The site on the bacterial transcription antitermination protein NusB poses a mixed chemical problem. A short loop between helices presents backbone groups, an aspartate and a leucine, while the helices around it intersperse aliphatic side chains with charged ones. A binder must cover the nonpolar surface without leaving buried polar groups unpaired.

The target sequence is: MGSRRKSRELALQALYQVDLTGDLAEKALYDLKHRNPEDPEMVEFSGVLVNAVITNLDSIDRVIIKAAQNWTMDRMALIDRNIIRLGVAQLQHLEEQVPPKVAIDESIELAKKFGDEESGRFINGVLDKIFKDMEKKER

The starting binder is a nanobody (VHH): QLQLVESGGGLVQAGGSLRLSCTASGSTRSMGWFRQGPGKEREFVAVIRVTDGITYYVDSVKGRFTISRDNAKNTLYLQMNSLKSEDTAVYYCAAADRSSGLTTYWGKGTRVTVSS

This is the structural model for those sequences.
């Protein structure tokens, strides 16, 4: 497992915990930076991921709602919506660091590991729609 | 739009005490205190978790600071005892957004200065 894949797993766990418990996102970021010293580069990238989500959350959630047709954020499984948030953050806010195909493929890997049987298909559909919409606007 | 108003900051001698207050204009999830010292990034101080009421503190304030909440008044408190010069900072109240869980609302801050 590559260092960046593990970074995505840590970021997802932090976001999921905040969403589940109602903790402050900035406290979760502090915990991430202080509880996992074993690999500084892995910890740094997971912090970049979490920060991209929390600083762009309003924009990210609006994009998700538009793409998810007939779904609201509160109807999604907590794990699924946070995987999608991470995916969107990478597609729209970390373009220089993460190729679009990697962002989508790694989101599907998170869904396989942490989601249920339907998570991968759902997440792929949402992220693919968002990516296609981005390509149209780049014209 | 959730609004947070802090009060209780001021100038205090080392070893002294202050009590900070933060009143929220509406319902909140978890609430907490952060601080920003001169030339430093904003750092976590204390939080009350909404789901179970458990409190967490940064190590440097454990045993000296106590966070508490009065739900009837929508008011968060930070009792700061045995203050040290390194506690000098602007203290910010923070609250998690009720709807999304990840959005944080911030107060304008209240300044605490601890003199020797």
């Amino acid at each position: 497992m590559g260092s960046r894949r593990k970074s995505r797993e840590l970021a997802l766990q932090a976001l999921y915990q905040v969403d589940l418990t109602g903790d402050l996102a900035e406290k979760a970021l502090y915990d991430l930076k202080h509880r996992n010293p074993e690999d500084p580069e892995m910890v740094e990238f997971s912090g970049v991921l979490v920060n991209a989500v929390i600083t762009n959350l309003d924009s990210i959630d609006r994009v998700i709602i538009k793409a998810a047709q007939n779904w609201t954020m509160d109807r999604m499984a907590l794990i699924d919506r946070n995987i999608i948030r991470l995916g969107v953050a990478q597609l729209q806010h970390l373009e220089e660091q993460v190729p679009p195909k990697v962002a989508i493929d790694e989101s599907i890997e998170l869904a396989k590991k942490f989601g249920d049987e339907e998570s991968g298909r759902f997440i792929n559909g949402v992220l693919d729609k968002i990516f296609k919409d981005m390509e149209k606007k780049e014209r | 739009q959730l609004q947070l108003v802090e009060s209780g900051g001021g100038l205090v001698q080392a070893g002294g005490s202050l009590r900070l207050s933060c009143t929220a204009s509406g319902s909140t999830r978890s609430m907490g205190w952060f601080r920003q010292g001169p030339g430093k990034e904003r750092e976590f101080v204390a939080v009350i978790r909404v789901t179970d009421g458990i409190t967490y503190y940064v190590d440097s304030v454990k045993g000296r600071f106590t966070i508490s909440r009065d739900n009837a008044k929508n008011t968060l408190y930070l009792q700061m005892n045995s203050l040290k010069s390194e506690d000098t900072a602007v203290y910010y109240c923070a609250a998690a957004d009720r709807s999304s869980g990840l959005t944080t609302y911030w107060g304008k801050g209240t300044r605490v200065t601890v003199s020797s």

Residues are numbered sequentially along each chain, without an antibody numbering scheme. All structures and effects on binding described here come from computation, not measurement. Each mutant is made from the current lead, initially the starting nanobody, and compared with it.

## Mutant 1: T103F

T103F is predicted to be strongly deleterious. The binder's threonine only grazes target L57 and D58, and with phenylalanine there the complex cannot be modelled reliably. Such light contacts do not explain the loss, though a rigid ring may be hard to accommodate.

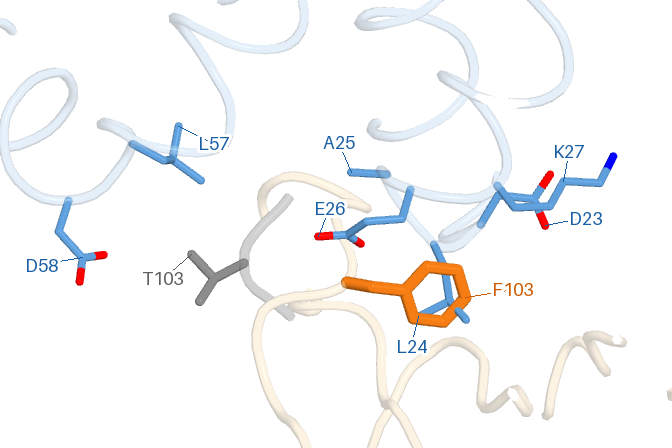
T103F is overlaid on the earlier pose near target D23 to K27, L57 and D58, with the old side chain gray, the new one orange and target residues blue. The close-ups each come from a single predicted structure, whose polar contacts are dashed; the description keeps to bonds found in a majority of the models.

## Mutant 2: L102D

L102D is expected to reduce affinity sharply. The binder's leucine rests against target V18, L57 and R85, whereas the aspartate version finds no dependable placement. The cost of stripping water from a carboxylate in this largely hydrophobic patch probably outweighs any attraction to the arginine.

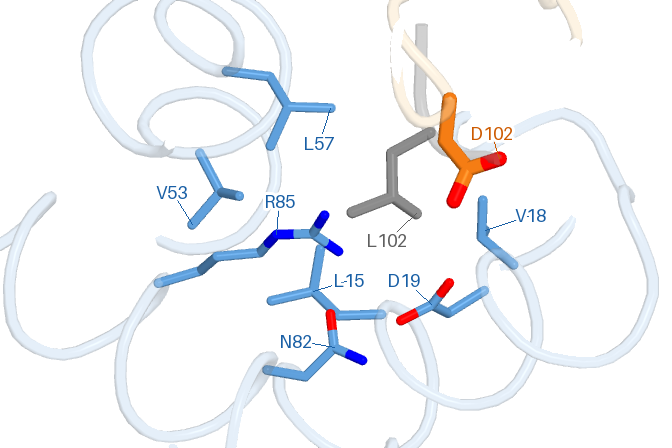
L102D is shown among target L15, V18, D19, L57 and R85.

## Mutant 3: R29Y and G32V

Together, R29Y and G32V rank far lower. Binder R29 brushes target D19 through G22, and binder G32 lies just within reach of target L24. The mutant has no convincing bound arrangement. Valine might crowd the target leucine, but this pair alone cannot assign the blame.

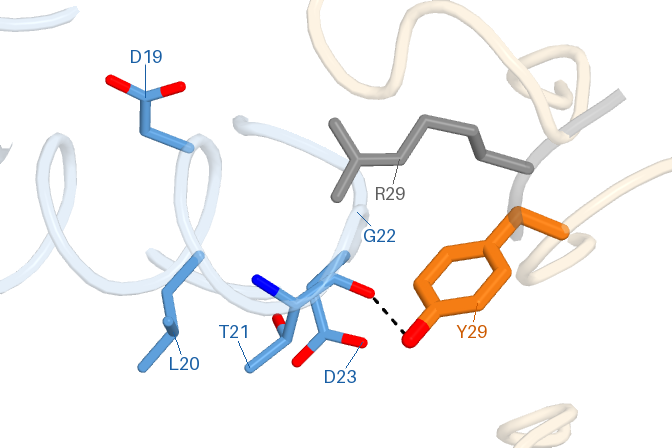
R29Y is shown beside target D19 to D23.

## Mutant 4: R29H

R29H is predicted to be neutral and is not kept. Of arginine's faint contacts with target D19 through G22, histidine retains only the one with G22. Length and positive charge seem to contribute little here.

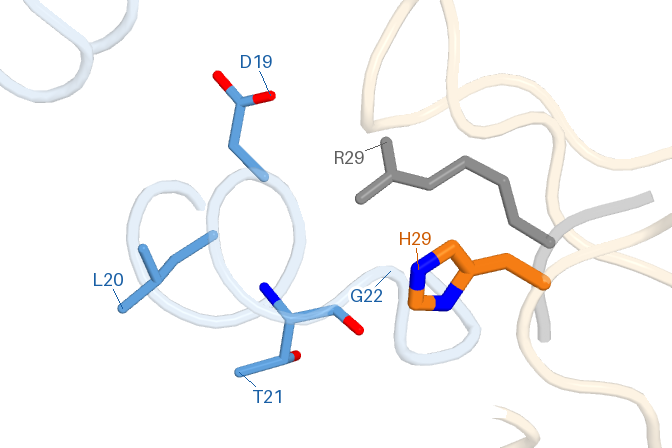
R29H appears with target D19, L20, T21 and G22.

## Mutant 5: S100N

With S100N the modelled interface improves, and this mutant becomes the current lead. Serine lightly contacts target D19, L57 and R85; asparagine is similarly peripheral, near D19, D61 and R85. Meanwhile, binder R49 loses its contact with target D23. An amide may suit these charged surroundings, but the contacts do not clearly account for the gain.

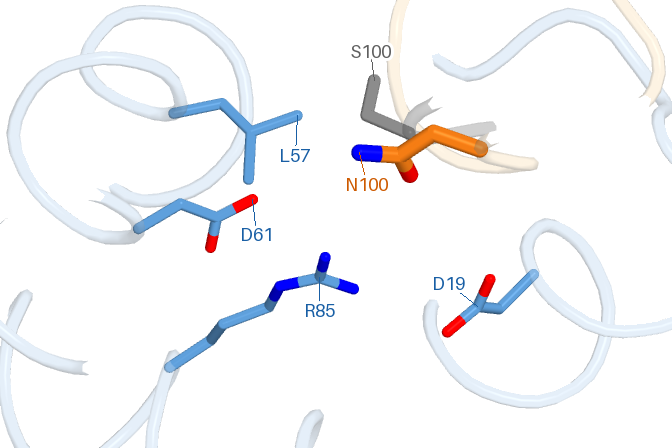
S100N is shown near target D19, L57, D61 and R85.

## Mutant 6: R98L

R98L ranks about level with the current lead, which stays in place. Neither side chain makes lasting contact with the target, which probably explains why exchanging a charge for a hydrophobe matters so little.

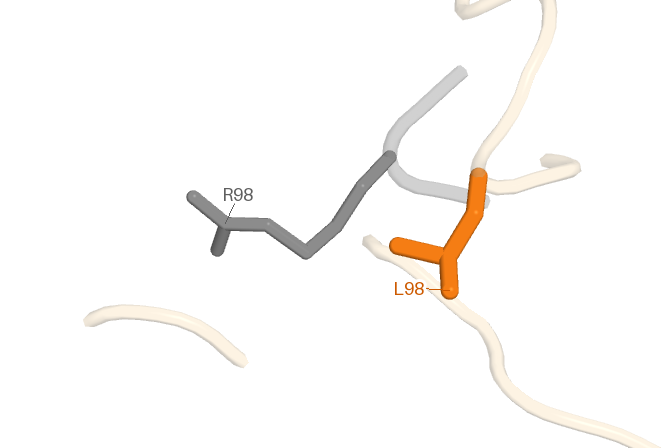
R98L is shown with no target residue close enough to draw.

## Mutant 7: L102I and T103M

The combination of L102I and T103M comes out far behind in the prediction. In the current lead, L102 nestles among target L15, V18, D19, L57 and R85, while binder T103 skims L57. The mutant cannot be placed with confidence. Isoleucine branches closer to the backbone and may fit the patch poorly, although methionine could also be responsible.

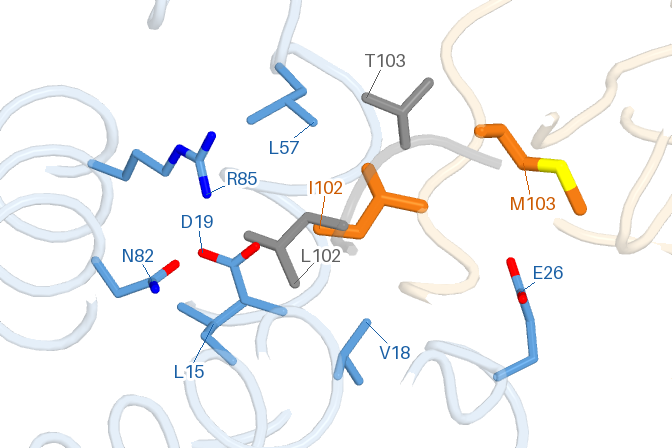
L102I and T103M appear with target L15, V18, D19, E26, L57, N82 and R85.

## Mutant 8: R29Y

On its own, R29Y leaves expected affinity essentially unchanged and is not carried forward. Tyrosine keeps arginine's contact with target G22 but gives up the hydrogen bond it makes to the D19 backbone in the current lead. Gains elsewhere may compensate: binder R49 meets target D23, binder T51 meets target T21, and binder N100 hydrogen-bonds to target D61. This tolerance points to G32V as the likely problem in mutant 3, though the backgrounds differ at position 100.

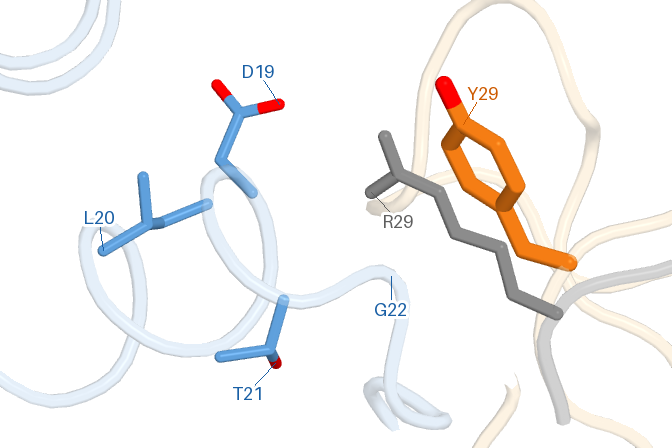
R29Y is shown alongside target D19 to G22.

## Mutant 9: A96S

A96S is expected to enhance affinity, and it joins N100 in the current lead. Alanine sits loosely beside target G22, D23 and L24, whereas serine hydrogen-bonds to the G22 backbone. The benefit plausibly comes from giving a loop backbone group a partner while adding very little volume.

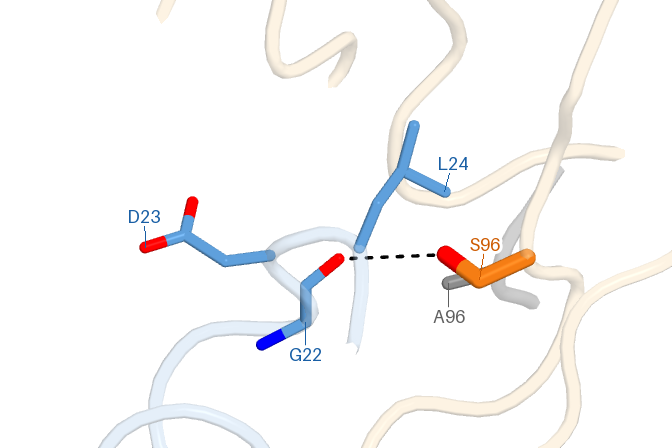
A96S is shown next to target G22, D23 and L24.

## Mutant 10: S30I

The modelled interface deteriorates markedly with S30I. Isoleucine still lies against target G22, D23 and L24 but cannot make serine's hydrogen bond to the G22 backbone. Binder R49 also loses the salt bridge it has with target D23 in the current lead. Binder F34 gains contact with target L24, and binder E41 pairs with target K33, yet these apparently cannot replace the polar bonds to the loop.

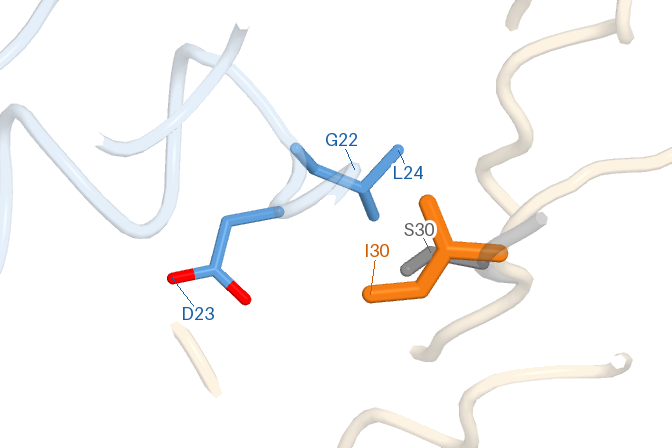
S30I appears against target G22, D23 and L24.

## Mutant 11: T104N

T104N ranks much lower. The binder's threonine leans on target E26 and hydrogen-bonds to it, while asparagine yields no trustworthy complex. Polarity alone appears insufficient, and the short amide may hold its bonding groups at an unsuitable distance or angle.

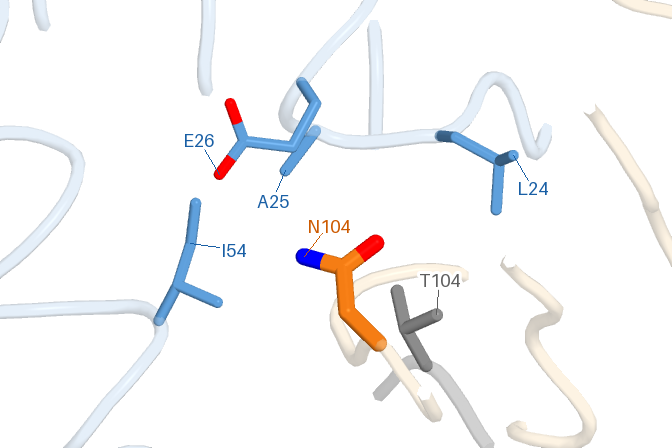
T104N is shown with target L24, A25, E26 and I54.

## Mutant 12: T103K and T104Q

T103K with T104Q comes out far ahead in the prediction, and both enter the current lead. Binder position 104 trades its hydrogen bond to target E26 for bonds to the backbone of D23 and A25, and now fits against L24, A25 and I54. Binder K103 stays marginal, near target L57 as threonine was, and also near D58. Elsewhere, binder F34 and A94 close onto target L24, and binder R42 forms a salt bridge with target E26.

Glutamine is one methylene longer than asparagine, which may let it reach the backbone, and lysine may complement the nearby aspartate. Because they arrive together, neither can take sole credit.

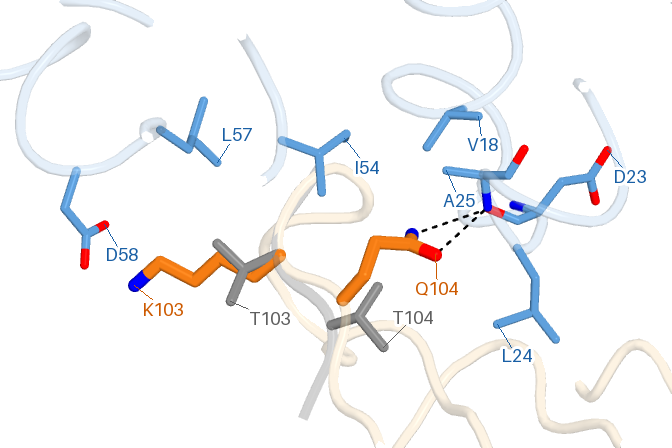
T103K and T104Q are shown with target V18, D23, L24, A25, I54, L57 and D58.

## Mutant 13: G32Y and V47P

Pairing G32Y with V47P is predicted to be highly deleterious. Binder V47 contacts target L24 and binder G32 just reaches it, but the mutant has no well-defined docking position. Tyrosine could fill space the leucine needs, and proline could distort a framework strand; their effects are not separated.

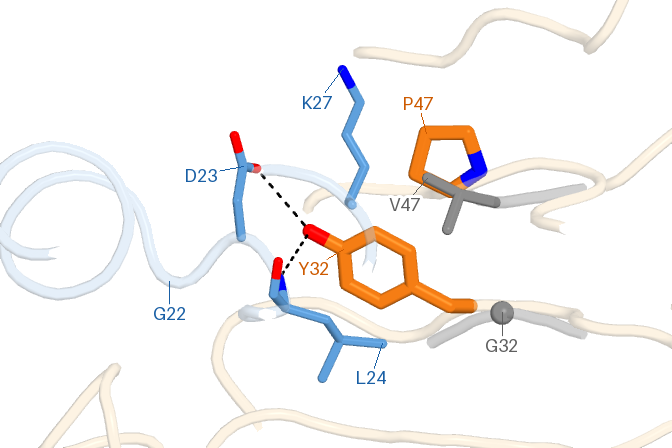
G32Y and V47P appear near target G22, D23, L24 and K27.

## Mutant 14: S96Y

For S96Y, expected affinity falls steeply. The binder's serine sits against target G22 and bonds to its backbone, while tyrosine leaves the binding geometry unresolved. Both carry a hydroxyl, but a site that accepts alanine and serine probably lacks room for a ring.

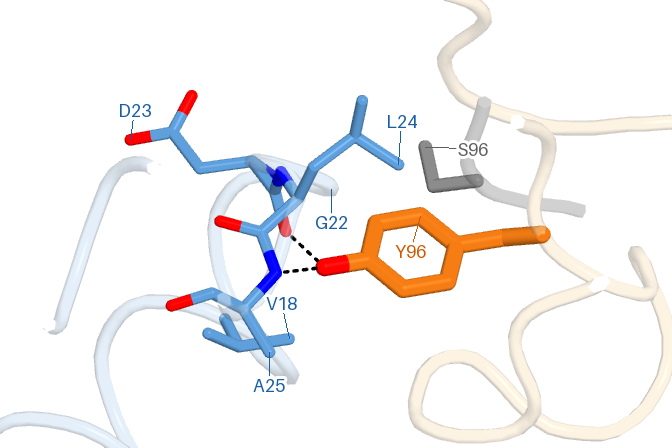
S96Y is shown with target V18 and G22 to A25.

## Mutant 15: K103S

K103S ranks far below the current lead. Serine remains at the fringe of target L57 but loses lysine's slight contact with D58, and binder Q104 loses its bond to the target D23 backbone. Lysine may therefore help through electrostatic attraction or by positioning its neighbor. Its sparse contacts seem to understate its role.

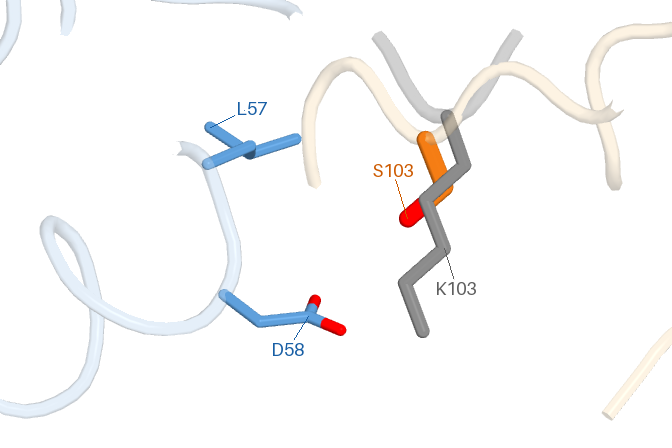
K103S is shown beside target L57 and D58.

## Mutant 16: A94E and A95P

With A94E and A95P, the modelled interface deteriorates severely. Binder A94 lies against target L24, with binder A95 in slight contact, and no reliable complex emerges once they are replaced. A charge beside the leucine or a proline in the strand could each be the cause.

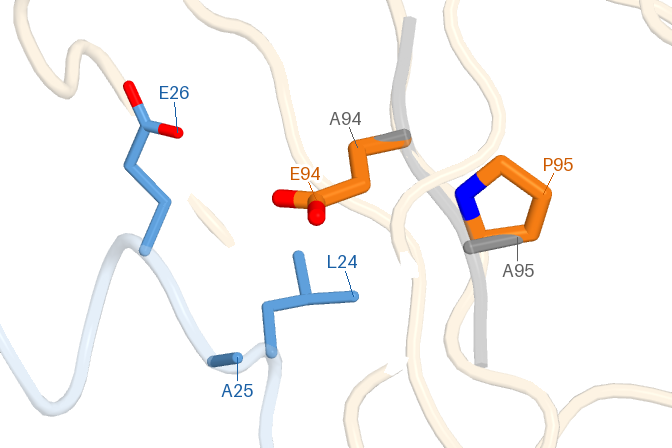
A94E and A95P are overlaid on the earlier pose near target L24, A25 and E26.

## Mutant 17: Q104Y

Q104Y is expected to reduce affinity greatly. Glutamine bonds to the backbone of target D23 and A25 and contacts L24 and I54, whereas the tyrosine mutant has no credible binding mode. A bulky phenol is unlikely to reproduce the amide's paired donor and acceptor in the same space.

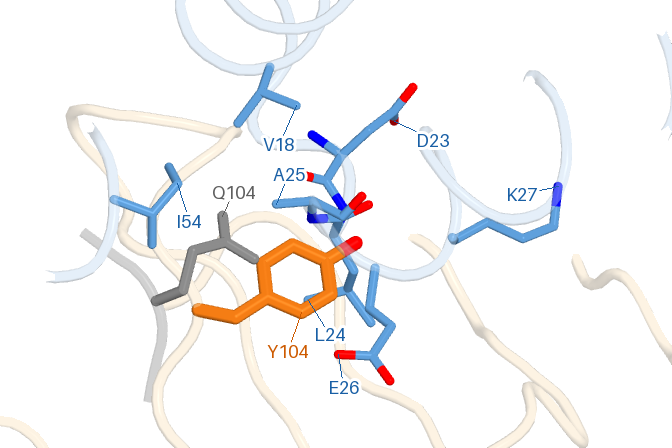
Q104Y is overlaid on the earlier pose near target V18, D23 to K27 and I54.

## What the target favors

The best design overall is mutant 12, which carries A96S, S100N, T103K and T104Q. It ranks far higher than the starting nanobody, and its interface is predicted with confidence.

Its sequence is: QLQLVESGGGLVQAGGSLRLSCTASGSTRSMGWFRQGPGKEREFVAVIRVTDGITYYVDSVKGRFTISRDNAKNTLYLQMNSLKSEDTAVYYCAASDRSNGLKQYWGKGTRVTVSS

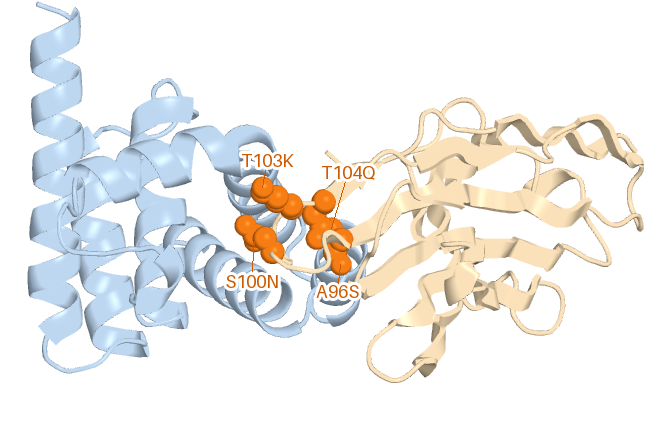
The final complex has the target in pale blue and the binder in pale orange, with side chains that differ from the start as orange spheres.

The predictions favor a binder that hydrogen-bonds to the target backbone from G22 to A25, using small serines at 30 and 96 and glutamine at 104, accompanied by lysine at 103. They also favor leucine at binder position 102, against target L15, V18, I54 and L57, and a nonpolar surround for target L24 from binder F34, V47 and A94, probably with glycine at 32 leaving room.

Around this core, binder R49 and R42 form salt bridges with target D23 and E26 respectively, while the binder's aromatic F44, Y56 and W106 cover the helix bearing E26, K27 and Y30. Asparagine is preferred to serine at binder position 100, and positions 29 and 98 tolerate the single substitutions tried.

The predictions argue against aromatic rings at binder positions 96, 103 and 104, an acid at 102, isoleucine at 30, serine at 103 and asparagine at 104. Bulk at 32, charge at 94, proline at 47 or 95, isoleucine at 102 and methionine at 103 are also suspect, although that evidence comes only from paired substitutions.